User: The target is the ATP synthase epsilon chain from an unclassified Candidatus Omnitrophota organism.

Target sequence: MAATIALRVLTSEGLVLEEEAVSVIAPGEPGYLGMLRNHAPLVTTLQPGKLTWRRPSGERRIARIGSGLLEVQRNRVTILTDAVSEPKTEASERGLTSSAT

Starting nanobody sequence: EVQLLESGGGEVQPGGSLRLSCAASGFTFSDSLMSWYRQAPGKQREWVSTILPLGYTKYAESVKGRFTISRDNAKNTLYLQMSSLRAEDTAVYYCARAEPSGGSIYWGRPRNVWGQGTLVTVKP

Structure prediction before any mutation:
Amino acid sequence: MAATIALRVLTSEGLVLEEEAVSVIAPGEPGYLGMLRNHAPLVTTLQPGKLTWRRPSGERRIARIGSGLLEVQRNRVTILTDAVSEPKTEASERGLTSSAT
Amino acid sequence: EVQLLESGGGEVQPGGSLRLSCAASGFTFSDSLMSWYRQAPGKQREWVSTILPLGYTKYAESVKGRFTISRDNAKNTLYLQMSSLRAEDTAVYYCARAEPSGGSIYWGRPRNVWGQGTLVTVKP
């Protein structure tokens, strides 16, 4: 059974995205932030950029988000952002060479 | 069952202040992201402010610096302190909680549980 963390993304319209993920990578203002289950409590600001997460299936998901806030606690990543694009599945090749910057 | 009951609305002069309350029940309030929205006559409902479980806040530009959202987790109550009120703040104010997806993968239009609303009127 894969250990998961809940991902929730909210805009001014309310909750627009919710998924279980085995990992989440978000564009924090000091730098990109990776989160797994049992991450310590943290709040940080977000820069516009790519939000990436991996489903328990191994599928890599990506969305673009705007500025905002991120809170992680109790195995839940909550993002408040100005905007979020429709999530898409990233190419299945070992995506380390395509992730960036 | 989730219930949200707003109170504290009324008439106020321009430049005045009001404090709205929202009593919440039927869910774990301390873990919930809570928001205020408002709807002026003939307008679409618009977002006002949101507070995270850990107390961090975000505001619509139109109310920033004048409104303060807060929560009291011991009393399961959400607040909106409004000051420097203007005629354009006249609206029905709603407390909202984002409805959980129930474990499903979710992407789409927001679903909220809403209170009944409380009317704020700023006199001309």
């Amino acid at each position: 059974m894969a250990a998961t963390i809940a991902l929730r993304v909210l805009t001014s319209e309310g909750l627009v995205l919710e998924e279980e993920a085995v990992s989440v990578i978000a564009p924090g203002e000091p730098g990109y932030l990776g989160m797994l289950r049992n991450h310590a409590p943290l709040v940080t600001t977000l820069q516009p950029g790519k939000l990436t997460w991996r489903r328990p299936s191994g599928e890599r998901r990506i969305a673009r988000i705007g500025s905002g806030l991120l809170e992680v606690q109790r195995n839940r990543v909550t993002i408040l952002t100005d905007a979020v694009s429709e999530p898409k599945t990233e190419a299945s090749e070992r995506g380390l060479t395509s992730s960036a910057t | 069952e989730v219930q949200l009951l707003e109170s504290g609305g009324g008439e106020v002069q321009p430049g005045g202040s009001l404090r709205l309350s929202c009593a919440a029940s039927g869910f774990t309030f301390s873990d919930s992201l809570m928001s205020w929205y408002r709807q002026a006559p003939g307008k679409q409902r618009e977002w006002v402010s949101t507070i995270l479980p850990l107390g961090y806040t975000k505001y619509a530009e139109s109310v920033k610096g004048r409104f303060t959202i807060s929560r009291d987790n011991a009393k399961n109550t959400l607040y909106l302190q409004m000051s420097s009120l203007r005629a354009e703040d006249t609206a029905v104010y709603y407390c909202a909680r984002a409805e959980p997806s129930g474990g499903s993968i979710y992407w789409g239009r927001p679903r909220n549980v809403w209170g009944q609303g409380t009317l704020v009127t700023v006199k001309p």

Expert: All structures and outcomes here are predicted by a model, and none has been checked by experiment.

User: Numbering each chain sequentially, what does the binder swap L33V do?

Expert: L33, in CDR1, rests against the target's L10. With valine, the modelled interface improves, and this design becomes the parent. V33 still meets L10, so the contacts alone do not explain the gain. The shorter, branched side chain may simply fit more comfortably against that strand.

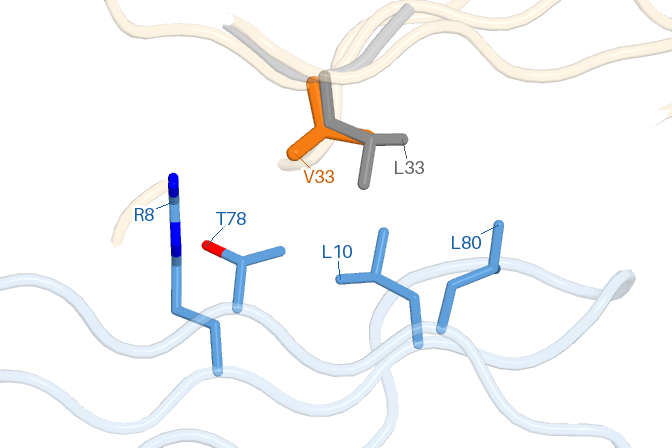
L33V is shown with the old side chain in gray, the new one in orange, and target residues R8, L10, T78 and L80 in blue. These views use one predicted model apiece and draw its polar contacts as dashes; some don't hold up in repeat predictions, and the text doesn't count them.

User: What about Y106S, in CDR3?

Expert: The parent's Y106 lies against target V16 and shares a backbone hydrogen bond with target E18. The design ranks about level, so the parent stays. Serine only grazes V16, but the binder's neighboring I105 takes over the bond to E18, which may offset losing the ring.

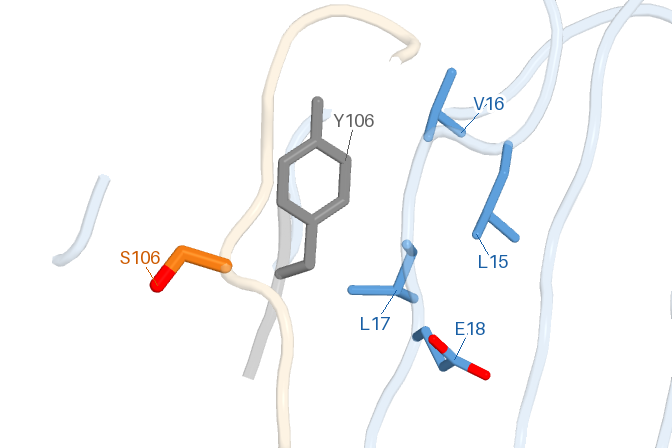
Y106S is shown with target residues L15, V16, L17 and E18.

User: How does W107L fare?

Expert: W107, also in CDR3, spans the target's strand residues V16 and L17 and its loop from V84 to P87. The swap is predicted to weaken binding. Leucine finds no lasting contact, while binder Y106 shifts to target E86 and P87 and loses its backbone bond to E18. Leucine is probably too small to bridge strand and loop.

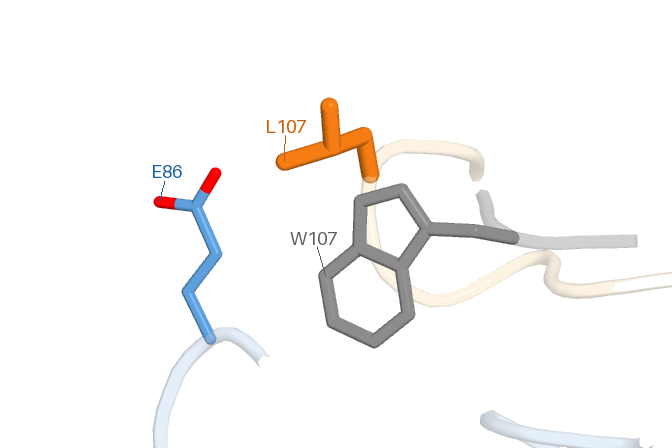
W107L is shown near target E86, with the old binder laid onto the new pose.

User: And Y106Q?

Expert: This replaces the tyrosine that touches target V16 and bonds to the backbone of E18. The ranking hardly moves, and tyrosine is kept. As with serine, glutamine only brushes V16, and binder I105 picks up the E18 bond. The loop seems able to keep its backbone pairing without this ring.

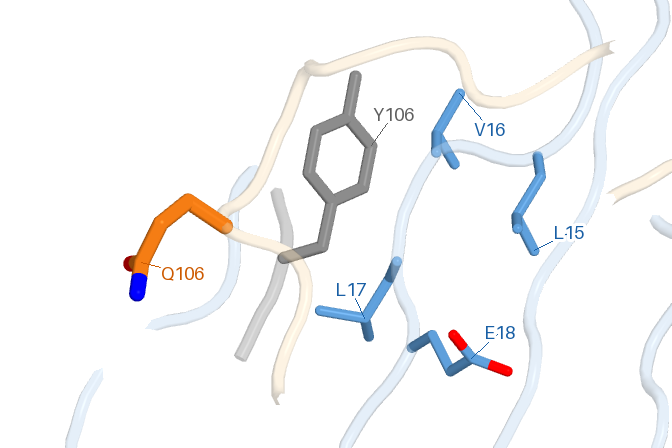
Y106Q appears beside target residues L15 through E18.

User: What happens with W107Y?

Expert: Tyrosine replaces the tryptophan lying across target V16, L17 and V84 to P87. The modelled interface deteriorates. Y107 has no stable partner, and the backbone bonds from binder Y106 to target E18 and binder G108 to target V16 both disappear. An aromatic ring alone is apparently not enough to hold CDR3 in place.

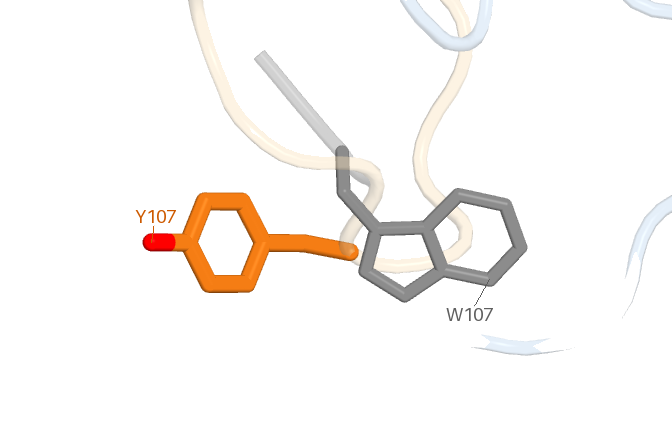
W107Y is shown with the old binder superimposed on the new pose.

User: What does G108L do next door?

Expert: The binder's G108 pairs with target V16, backbone to backbone. This design ranks lower than the parent. Leucine makes no persistent contact, and the flanking backbone bonds, binder Y106 to target E18 and binder R111 to target L15, are lost too. Glycine probably permits a close approach or a backbone shape that a side chain hinders.

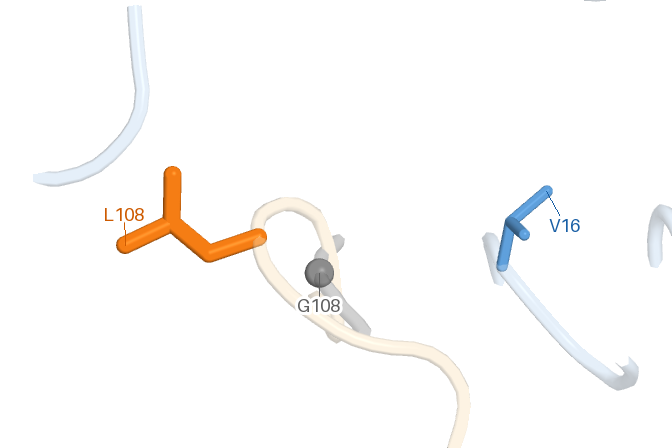
G108L is shown with target V16.

User: How about P100G?

Expert: P100, in CDR3, only skims target E18. Predicted binding is essentially unchanged, so proline stays. Glycine makes just glancing contact with target L15 and E18, suggesting that this position contributes little directly.

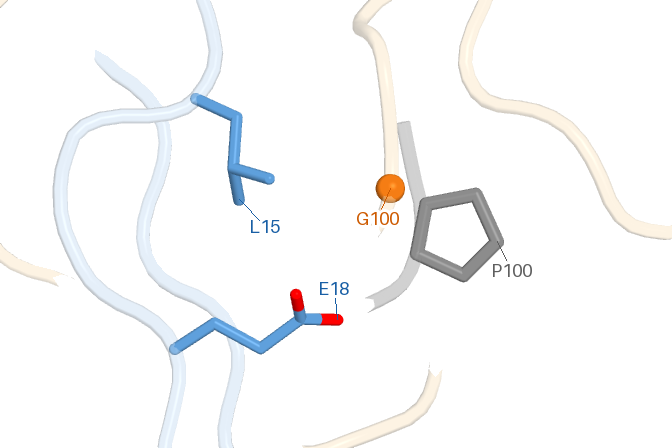
P100G is shown with target L15 and E18.

User: And the same swap further along CDR3, P110G?

Expert: P110 presses against the target's E13, G14 and V16. Here the modelled interface improves greatly, and the design becomes the parent, carrying L33V+P110G. Glycine only lightly touches target E13 through V16, while binder Y106 gains contact with target L15. Removing the rigid proline ring may let CDR3 settle better along the strand, even though position 110 itself touches less.

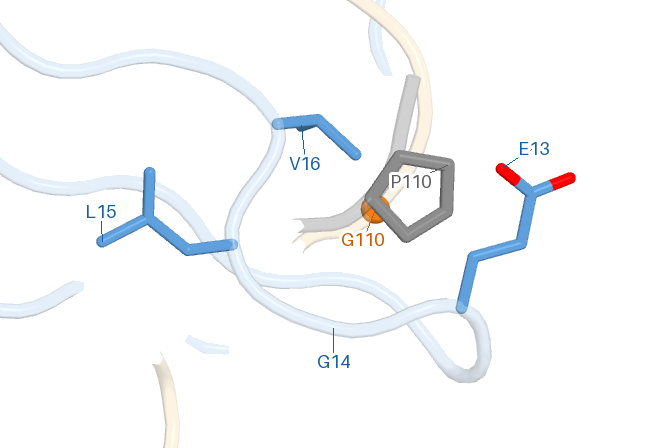
P110G appears with target residues E13, G14, L15 and V16.

User: What does K58R change?

Expert: K58, in CDR2, leans on target L80 and forms a salt bridge with target D82. The design ranks about the same, and lysine is retained. Arginine keeps both interactions and also reaches target L69. Either long, positively charged side chain seems to suit this mix of hydrophobic surface and negative charge.

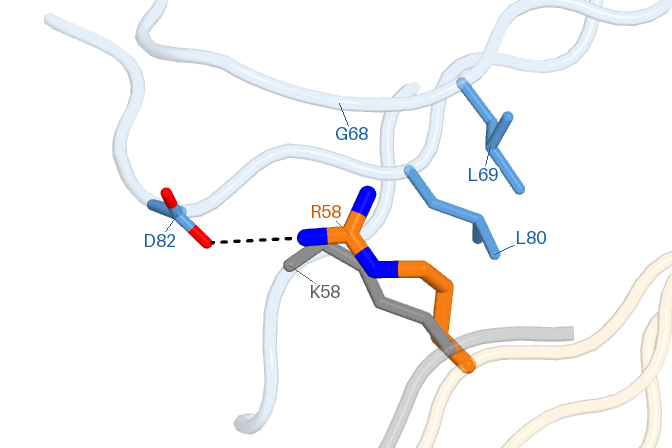
K58R is shown with target G68, L69, L80 and D82.

User: What is the prediction for L52N?

Expert: L52, in CDR2, sits against the target's E71 and L80. Asparagine is predicted to weaken binding sharply. The model cannot place this design on the target reliably, so its contacts cannot be read. One plausible reason is that a polar amide is costly to bury where leucine covers hydrophobic surface.

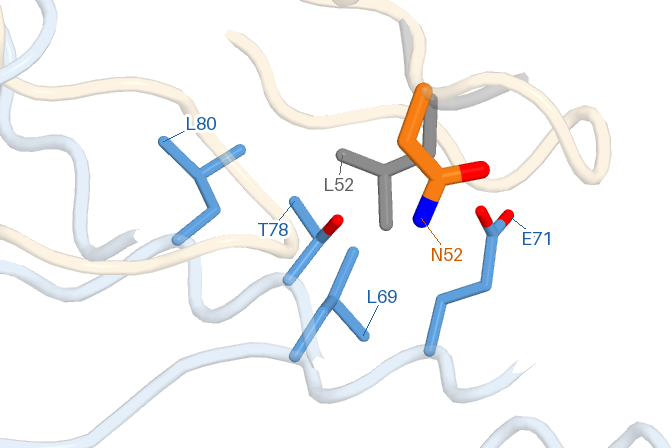
The L52N design is laid onto the parent's pose, with target L69, E71, T78 and L80.

User: How does T50M compare with the parent?

Expert: T50, also in CDR2, touches target L80. With methionine the design ranks lower. M50 still meets L80, but binder K58 loses both its contact there and its salt bridge to target D82. The longer side chain may crowd the lysine out.

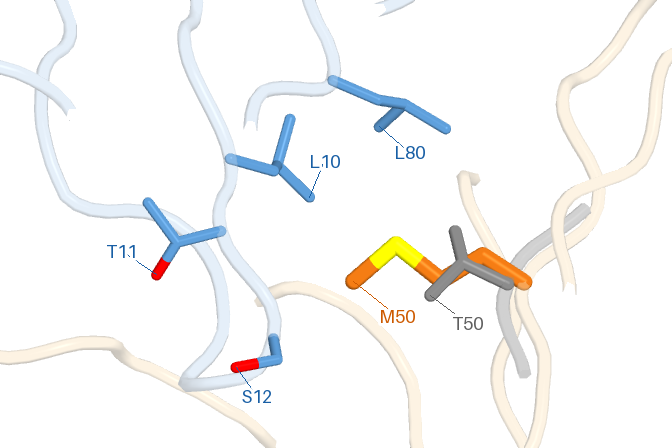
T50M is shown with target L10, T11, S12 and L80.

User: What about W107V?

Expert: In the current parent, W107 still covers target V16, L17 and V84 to P87. The modelled interface deteriorates severely. Valine makes a backbone hydrogen bond with V16 but gives up the tryptophan's packing, and nearby CDR3 contacts rearrange, with binder S104 now bonding to target E19. Valine is likely far too short to reach across the patch, and the new hydrogen bonds do not appear to compensate.

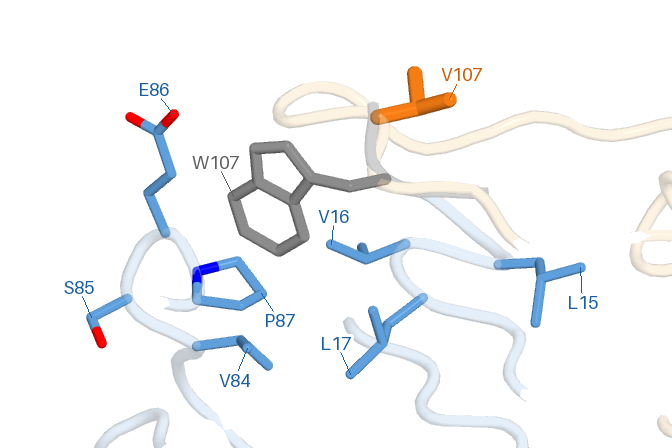
W107V appears with target L15 to L17 and V84 to P87.

User: And W107F?

Expert: The same tryptophan, linking the target's strand and loop, gives way to phenylalanine. This design ranks below the parent. F107 holds on to target V84 through P87 but loses V16 and L17, and binder Y106 comes off target L15. A single ring seems to cover only one side of a site that tryptophan's fused rings can span.

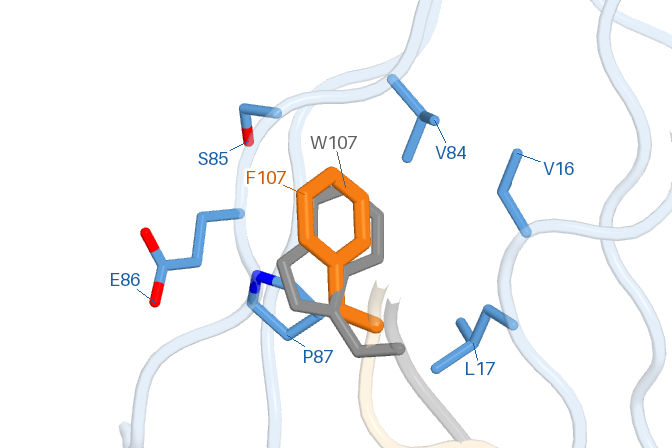
W107F is shown with target V16, L17 and V84 to P87.

User: What comes of P53Y?

Expert: P53, in CDR2, rests on target E71. The prediction is weaker binding. Tyrosine keeps E71 and adds target R76, while binder D31 gains a salt bridge to R76 but loses its backbone hydrogen bond to target R8. That lost bond, or the loss of proline's hold on the loop shape, may outweigh the additions.

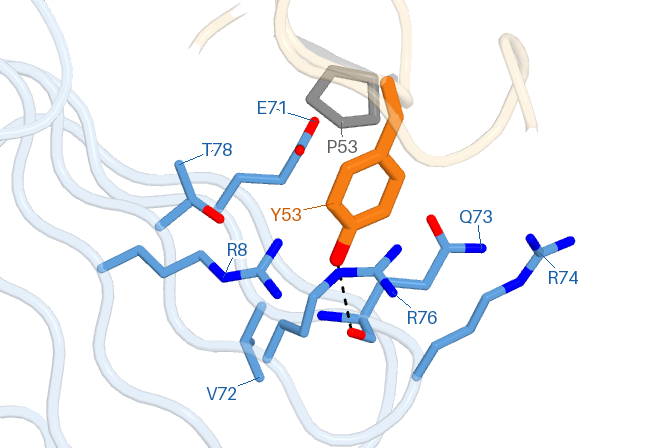
P53Y is shown among target residues including R8, E71, R74 and R76.

User: What does T57A do?

Expert: T57, in CDR2, makes only faint contact with target L69. The design ranks higher and becomes the parent, now L33V+P110G+T57A. Alanine touches L69 just as lightly, but the binder's adjacent K58 now settles against it. The benefit may be indirect, with a smaller residue letting its neighbor sit better.

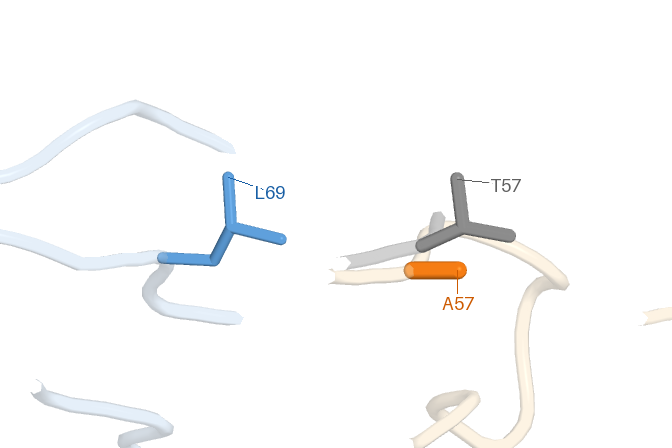
T57A is shown with target L69.

User: How does G108E fare?

Expert: G108 supplies the binder's backbone bond to target V16. With glutamate, the modelled interface deteriorates. E108 holds no consistent contact, and binder Y106 loses target L15 and V16 along with its bond to E18. Since leucine also disrupts this pairing, the likely problem is having a side chain here at all, more than its charge.

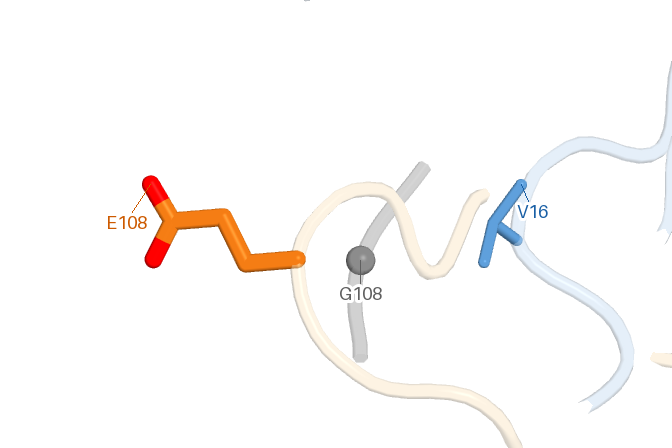
G108E appears beside target V16.

User: What happens with W107K?

Expert: Lysine replaces the tryptophan that contacts target V16, L17 and V84 to P87. The swap is predicted to weaken binding. K107 finds no regular partner, and the binder's framework residue Y37 loses its packing against target S12 and its hydrogen bond to G14. A flexible, charged chain probably cannot stand in for a broad, flat ring system, even with the acidic E86 in the patch.

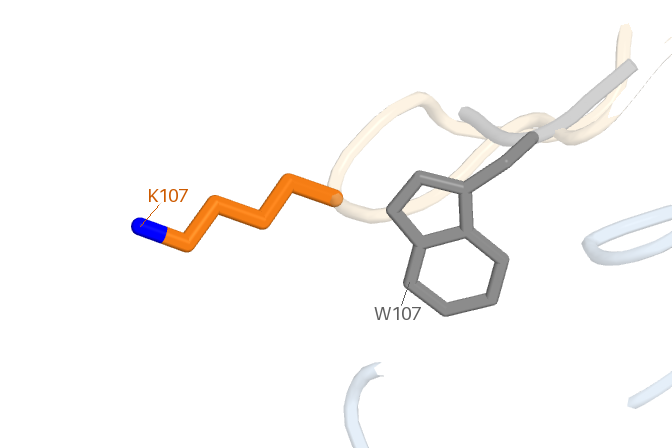
W107K is shown with the old binder overlaid on the new pose.

User: And E99Q?

Expert: E99, in CDR3, only brushes target L15. The design ranks about even with the parent, which is kept. Glutamine touches L15 just as faintly, so the charge here seems to matter little.

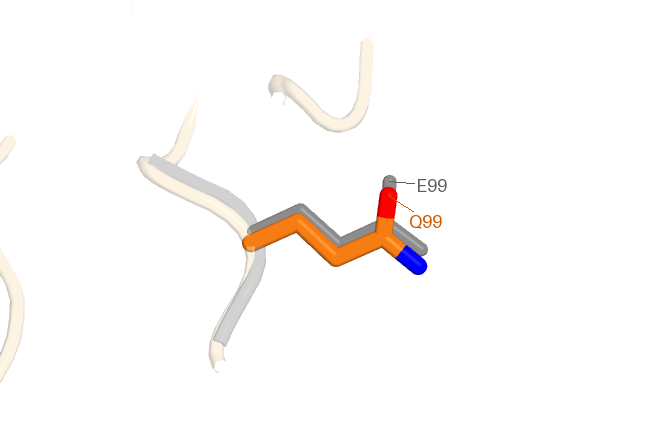
The E99Q swap is shown in close-up.

User: Which design ranks highest overall?

Expert: L33V+T57A+P110G ranks far higher than the starting nanobody, and its interface is predicted with confidence.

Its sequence is: EVQLLESGGGEVQPGGSLRLSCAASGFTFSDSVMSWYRQAPGKQREWVSTILPLGYAKYAESVKGRFTISRDNAKNTLYLQMSSLRAEDTAVYYCARAEPSGGSIYWGRGRNVWGQGTLVTVKP

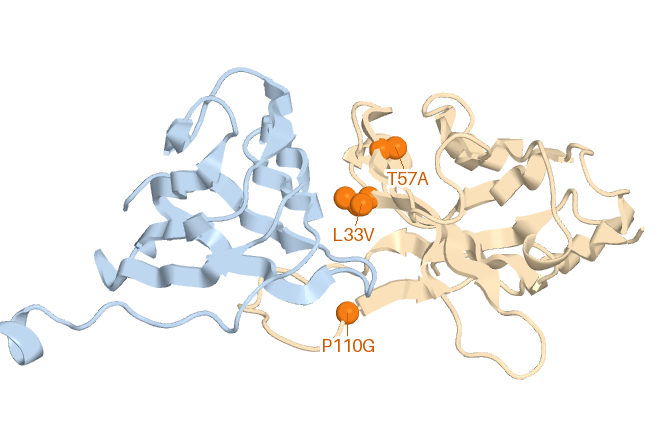
The whole complex is shown with the target in pale blue, the binder in pale orange, and the L33V, T57A and P110G positions as orange spheres.

User: What does this target want from a binder?

Expert: The predictions favor a CDR3 that pairs with the target's L15 to E18 strand through the backbones of binder Y106, G108 and R111. Tryptophan at 107 bridges that strand and the target's V84 to P87 loop, and it outranks phenylalanine, tyrosine, leucine, lysine and especially valine. Glycine is preferred over leucine or glutamate at 108, and strongly over proline at 110.

Against the target's L10, L69, E71 and L80, they favor compact, largely nonpolar binder residues: valine at 33, threonine at 50, leucine at 52, proline at 53 and alanine at 57. Lysine or arginine at 58 pairs with target D82. Binder D31, Y37, W47, L54 and Y56 also make contacts, though no swap tests them, while 99, 100 and 106 tolerate the swaps tried.

The changes the predictions disfavor are replacing W107, adding a side chain at 108, putting a polar residue such as asparagine at 52, and adding bulk at 50 or 53.